A nanobody against a Clostridium botulinum glutaredoxin domain-containing protein

A phenylalanine on an accessible β-strand marks this site on a glutaredoxin domain-containing protein from Clostridium botulinum, offering a binder both an aromatic ring and free backbone groups. All structures and binding outcomes here come from computation, and none has been measured.

Target sequence: MIKVIGKENCPKCYITKKRLTDNEINFQYIDFEKDLNEKEQNEYISIARKQGQMALPLLFKNNTLVKTEDIL

Starting nanobody sequence: QVQLVESGGGSVQAGGSLRLSCAASGNTYSLITMGWFRQGPGKEREGVASIIWIGGRTYYTDSVKGRFTISQDNAKNTIYLQMNSLKPEDTAMYFCAGSRVVRIGQLREEDVNYWGRGTQVTVSS

Backbone model:
Amino acid sequence: MIKVIGKENCPKCYITKKRLTDNEINFQYIDFEKDLNEKEQNEYISIARKQGQMALPLLFKNNTLVKTEDIL
Amino acid sequence: QVQLVESGGGSVQAGGSLRLSCAASGNTYSLITMGWFRQGPGKEREGVASIIWIGGRTYYTDSVKGRFTISQDNAKNTIYLQMNSLKPEDTAMYFCAGSRVVRIGQLREEDVNYWGRGTQVTVSS
Repeated sequence: MIKVIGKENCPKCYITKKRLTDNEINFQYIDFEKDLNEKEQNEYISIARKQGQMALPLLFKNNTLVKTEDIL
Repeated sequence: QVQLVESGGGSVQAGGSLRLSCAASGNTYSLITMGWFRQGPGKEREGVASIIWIGGRTYYTDSVKGRFTISQDNAKNTIYLQMNSLKPEDTAMYFCAGSRVVRIGQLREEDVNYWGRGTQVTVSS
């Protein structure tokens, strides 16, 4: 299942949710600020940093960071 | 940190109508699917209807298709269940459900993150 990490007031996060929904892709949405504790936040930051991706949304397929275009 | 508050339950004669409401508050950005479940006397809780918040795609269990309509009001963070042509078999406690998951098909109980307290619907013959 695709996991999408996003936040409030994030136009790209909204667009991503809409694109996945329109393409009938199953996903779980997680709010970075409100659904994660500090340890979990730091874990996602570390993964994103390794891949050079520092902006929300972050998308994961089988715990691997992916781009929206690669799964559409 | 999401609260779901149902209203609109009550008693009605068979053939009648009721409209349930469920207002969401708190971190509503994490709610991407919402829906209604019900539990009748001596039965397991079952999904009734669900709606994907973005785009408004809906799903219904077969026994309510054509009689029940789920809808949303984005400005109020509220979903509704319009229940028409009610039957005694529809008698149940109706629960609002919220989920962080979008899945093709009806909202599954295993994907529900937040439950309301429930509202009783009683349909007499």

Numbering is sequential along each chain, with no antibody scheme applied. In the starting design, CDR3 pairs with the target strand carrying that phenylalanine, F27. CDR2 rests on the helix bearing target Y14, K17 and K18, and CDR1 reaches the loops around target E8 and D35.

1. The variant with V to A at position 102 is built from the starting design and is predicted to be the stronger binder. Both of these CDR3 residues pack against target F27 and form a backbone-to-backbone hydrogen bond with it. The smaller side chain may let the strands sit together more comfortably. A102 is carried forward.

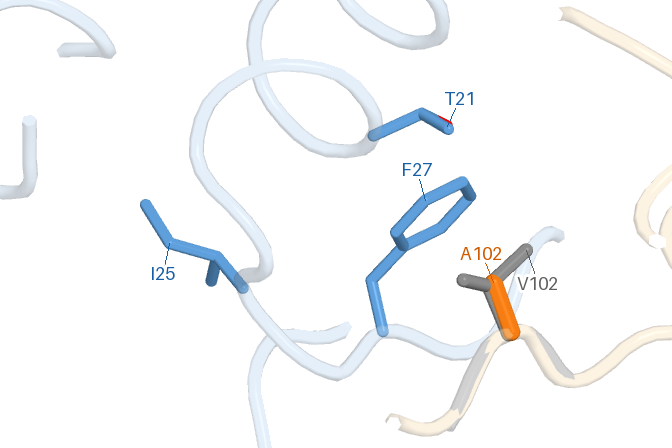
V to A at position 102 near target T21, I25 and F27, with the old side chain gray, the new one orange and target residues blue. The close-ups each come from a single predicted structure, whose polar contacts are dashed; some don't hold up in repeat predictions, and the text doesn't count them.

2. Against the best design so far, I to L at position 54 wins on predicted affinity. This CDR2 residue still touches target Y14, K17 and K18, while binder Y29 gains a backbone hydrogen bond to K17. Leucine branches farther from the backbone, which may suit the helix surface better. L54 is kept.

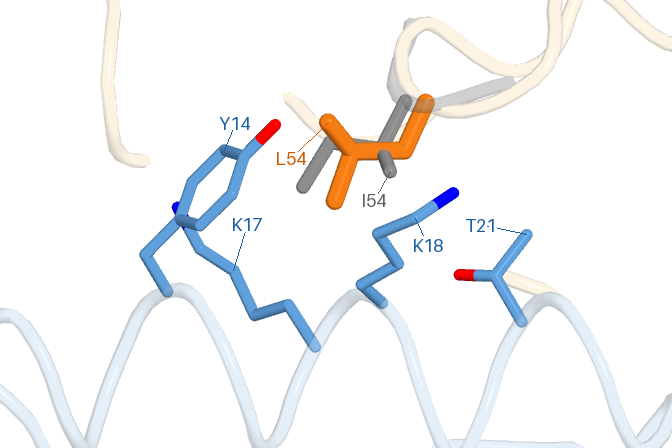
I to L at position 54, with target Y14, K17, K18 and T21.

3. Y to G at position 29, combined with L to K at position 54, gives weaker predicted binding. In CDR1, binder Y29 packs against target K7, E8, Y29 and D31 and hydrogen-bonds to K17 and D31, whereas glycine only brushes the surface. K54 merely grazes target Y14 and brings positive charge near two target lysines. Either replacement could be responsible, and both are dropped.

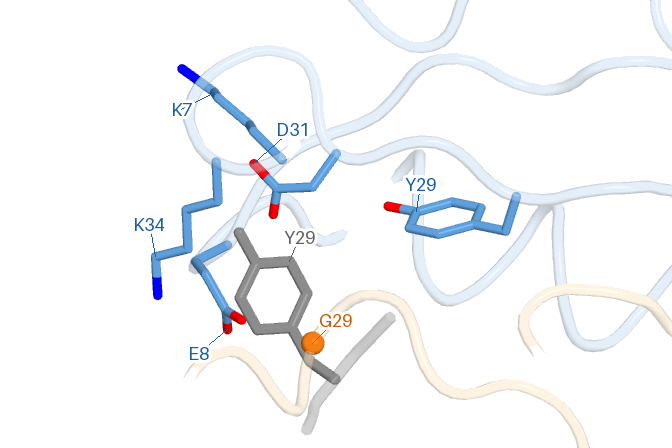
Y to G at position 29, with target K7, E8, Y29, D31 and K34.

4. Following W to L's reverse, L to W at position 54, the nanobody is expected to bind much less tightly. Tryptophan touches the same target residues, Y14, K17 and K18, so contacts alone do not explain the loss. Its rigid double ring may be too bulky here. L54 stays.

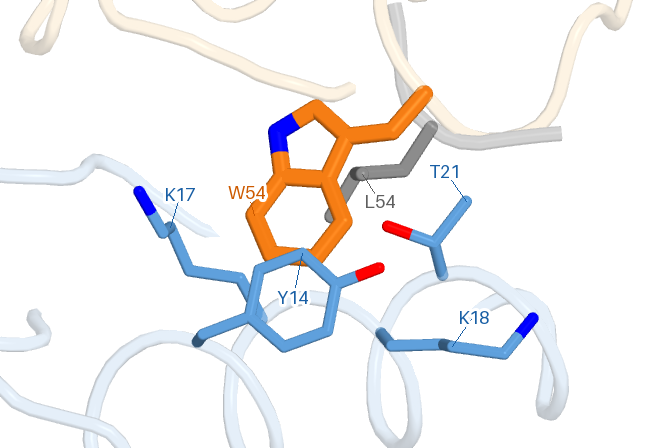
L to W at position 54, with target Y14, K17, K18 and T21.

5. With Y to W at position 29, modelled binding suffers. Tryptophan retains the hydrogen bonds to target K17 and D31 but no longer packs against D31, suggesting that the larger ring fits less closely. Tyrosine is retained.

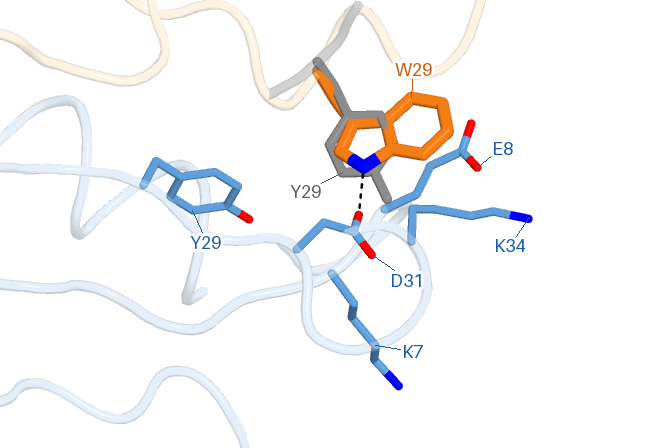
Y to W at position 29, with target K7, E8, Y29, D31 and K34.

6. The variant with S to T at position 30 is predicted to be about as strong as the best design so far. This CDR1 residue loses its hydrogen bond to target D35 and only skims target Y29 and D31. A new hydrogen bond from binder N27 to target K34 may compensate. Serine stays.

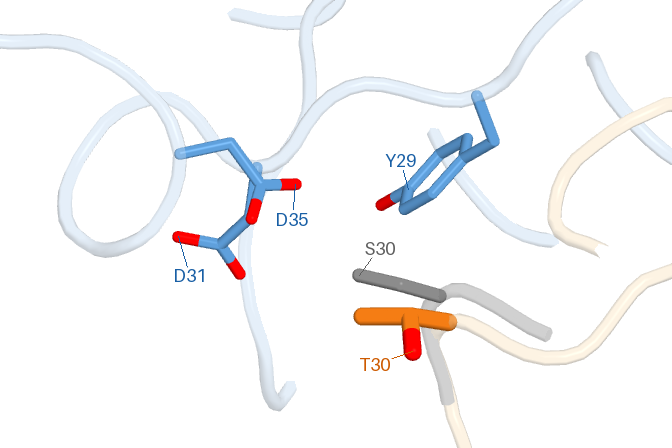
S to T at position 30, with target Y29, D31 and D35.

7. S to R at position 30 comes out ahead on predicted affinity. Arginine exchanges the hydrogen bond to target D35 for a salt bridge and also packs against target D31 and K34. Its reach and positive charge appear to suit the two aspartates. R30 is carried forward.

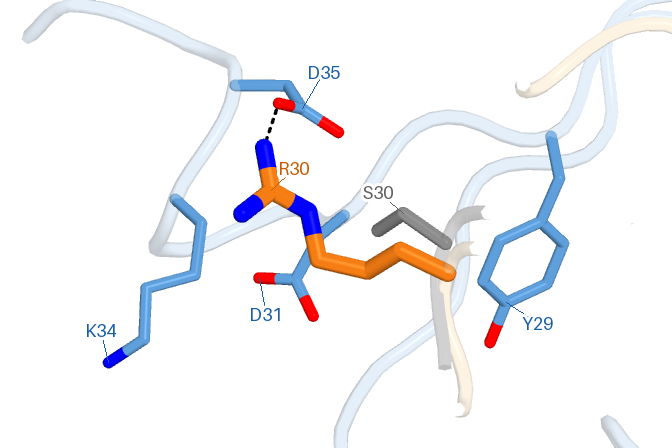
S to R at position 30, with target Y29, D31, K34 and D35.

8. Compared with the best design so far, Y to F at position 29 is far weaker in the prediction. The ring still meets target K7, E8 and Y29 and now packs on K17, but both its hydrogen bond and its packing with D31 disappear. Binder R30 also leaves target K34, and a new hydrogen bond from binder N27 to target E8 does not make up the difference. The hydroxyl probably helps seat the ring, so tyrosine stays.

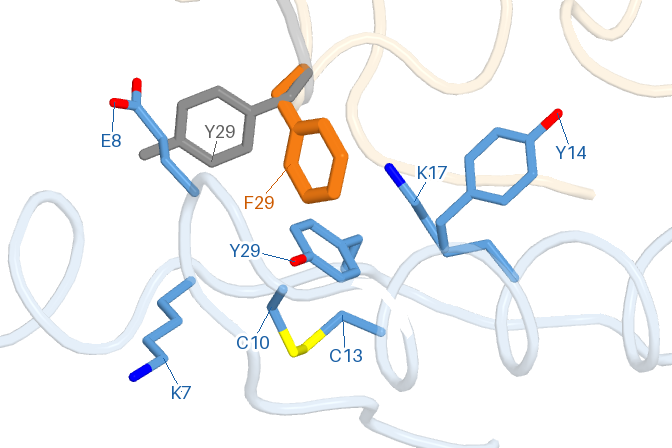
Y to F at position 29, with target K7, E8, C10, C13, Y14, K17 and Y29.

9. After R to H at position 103, the nanobody is expected to bind far less tightly. Histidine preserves this CDR3 position's contact with target N26 and adds one with M1, which leaves the drop unexplained. Arginine's positive charge or flexibility may matter, and it is retained.

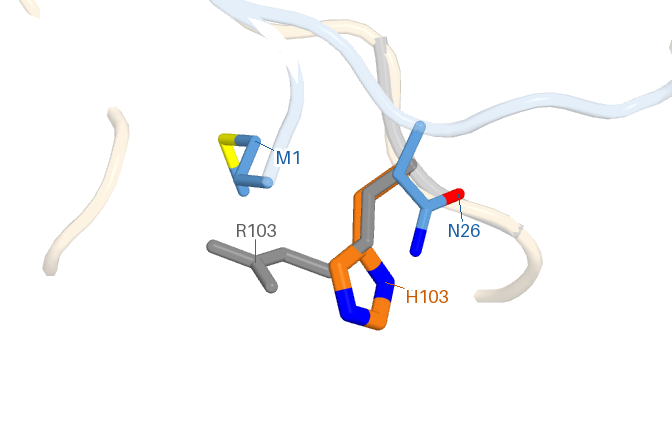
R to H at position 103, with target M1 and N26.

10. With I to F at position 104, computed binding is essentially unaffected. This CDR3 residue keeps its packing on target E24 and its backbone hydrogen bond to N26, and the ring adds packing on T21, I25 and N26. Binder R103 loses contact with N26, possibly offsetting the gain. The variant is not adopted.

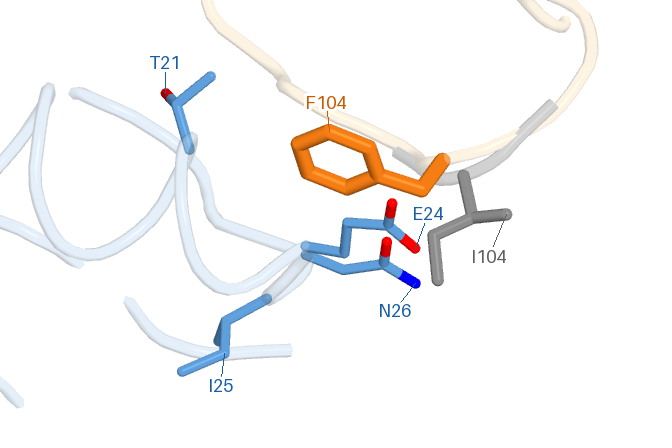
I to F at position 104, with target T21, E24, I25 and N26.

11. The variant with G to K at position 55 and I to F at position 104 is predicted to be the stronger binder. Glycine has no steady target contact, whereas lysine in this CDR2 position packs against target T21 and forms a salt bridge with E24. F104 again covers target T21, E24 and I25. Binder L54 gains a backbone hydrogen bond to target K18, while binder R57 and R103 stop packing on E24 and N26, respectively. Since F104 alone makes little difference, the gain probably comes from K55, by itself or in concert with the ring. Both are kept.

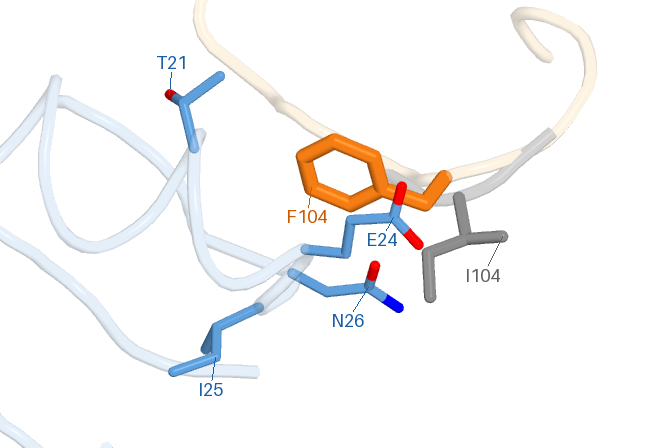
I to F at position 104, with target T21, E24, I25 and N26.

12. Against the best design so far, L to I at position 54 loses on predicted affinity. Isoleucine still packs on target Y14, K17, K18 and T21 but lacks the backbone hydrogen bond to K18, although binder F104 picks up contact with target N26. As in variant 2, leucine's shape seems to seat the loop better, and it stays.

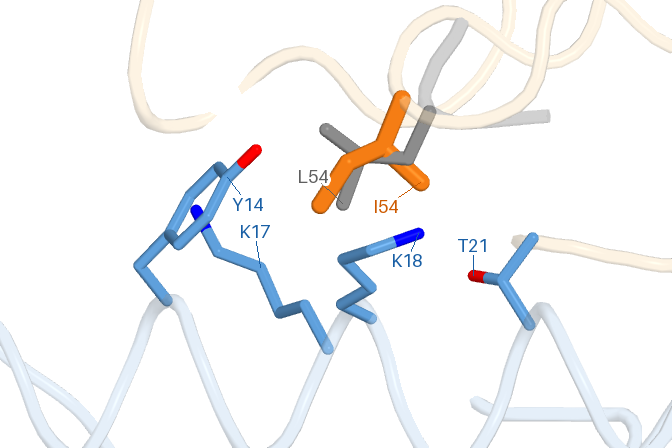
L to I at position 54, with target Y14, K17, K18 and T21.

13. Q to L at position 106 is about equivalent in predicted binding. Neither side chain at this CDR3 position touches the target consistently. Binder Y29 loses a hydrogen bond to target K34 at no evident cost. Glutamine is retained.

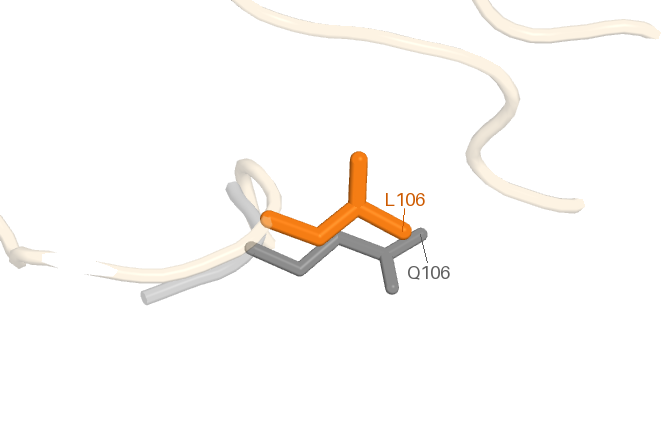
Q to L at position 106, with no target residue near enough to be drawn.

14. Following R to Q at position 30, the nanobody is expected to bind less tightly. The salt bridge to target D35 vanishes, and glutamine makes only glancing contact with target Y29, D31, K34 and D35. Binder N27 gains a hydrogen bond to K34, but this apparently cannot replace arginine's charge and reach. R30 stays.

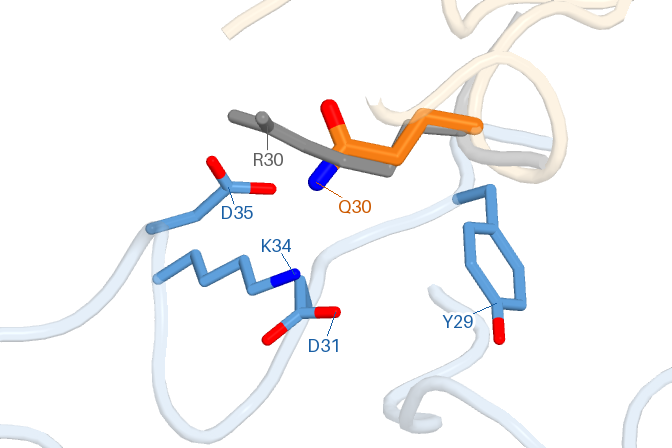
R to Q at position 30, with target Y29, D31, K34 and D35.

15. With A to S at position 102 and F to Y at position 104, modelled binding suffers badly. Serine keeps alanine's contacts with target F27. Tyrosine keeps the backbone hydrogen bond to target N26 but loses the packing on T21, E24 and I25. Each replacement adds a hydroxyl that may be costly to bury, and their effects cannot be separated. Both are dropped.

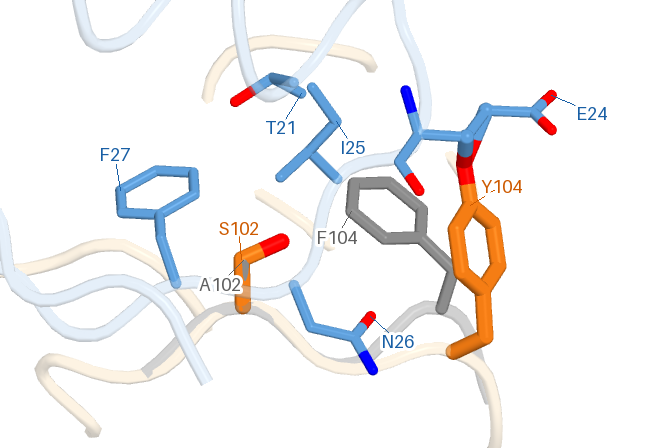
F to Y at position 104 and A to S at position 102, with target T21, E24, I25, N26 and F27.

16. The variant with I to Q at position 32 is predicted to be the stronger binder. This CDR1 residue still packs against target F27 and Y29 but gives up K17, and binder R103 regains contact with target N26. Glutamine forms no new hydrogen bond to the target, so the contacts do not clearly account for the gain. Q32 is carried forward.

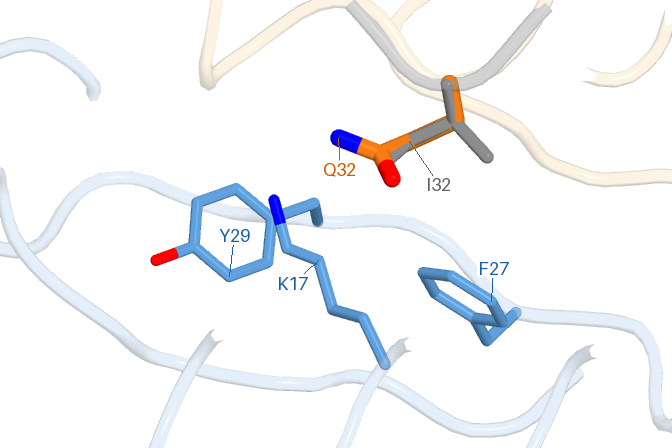
I to Q at position 32, with target K17, F27 and Y29.

17. Against the best design so far, A to F at position 102 loses heavily on predicted affinity. The ring keeps the contacts with target F27 and adds T21, E24, I25 and N26. However, binder R30 loses its packing on target K34, L54 loses T21, and K55 loses a hydrogen bond to the backbone of D22. The bulk probably displaces the other loops, consistent with alanine outperforming valine. A102 stays.

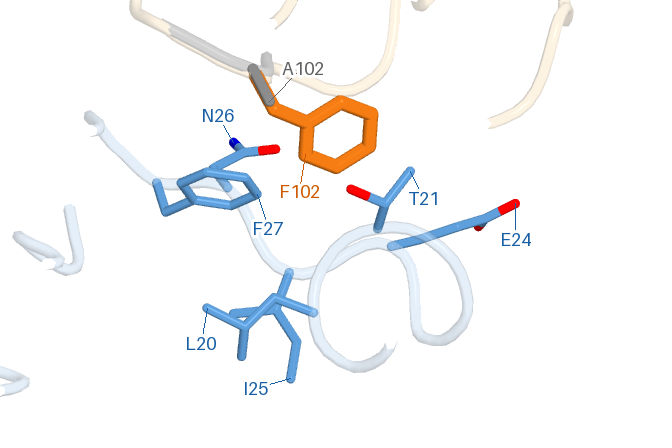
A to F at position 102, with target L20, T21, E24, I25, N26 and F27.

The best design overall is variant 16, which carries R30, Q32, L54, K55, A102 and F104. It is predicted to bind far better than the starting design, and its interface is modelled with confidence.

Final sequence: QVQLVESGGGSVQAGGSLRLSCAASGNTYRLQTMGWFRQGPGKEREGVASIIWLKGRTYYTDSVKGRFTISQDNAKNTIYLQMNSLKPEDTAMYFCAGSRVARFGQLREEDVNYWGRGTQVTVSS

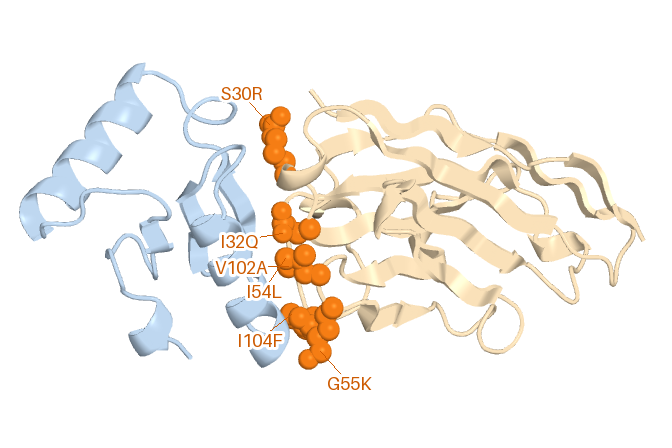
The final complex, with the target pale blue, the binder pale orange and side chains that differ from the start as orange spheres.

For this target, the predictions favor a CDR3 that pairs backbone to backbone with target F27 and Y29 through binder positions 102 and 100. Alanine does best at 102, and arginine is preferred to histidine at 103. Position 104 accepts either isoleucine or phenylalanine beside target E24.

Along the helix, the predictions favor medium-sized leucine at binder position 54. In CDR1 they favor tyrosine at 29, hydrogen-bonded to target D31, and glutamine over isoleucine at 32. Long, positively charged side chains suit the acidic edges of the site, with binder R30 and R100 meeting target D35, and K55 and R57 meeting target E24.

The replacements to avoid, by these predictions, are large rings at binder positions 54 and 102, phenylalanine or tryptophan at 29, a short or neutral side chain at 30, and paired hydroxyls at 102 and 104. Touching more target residues does not by itself improve predicted binding.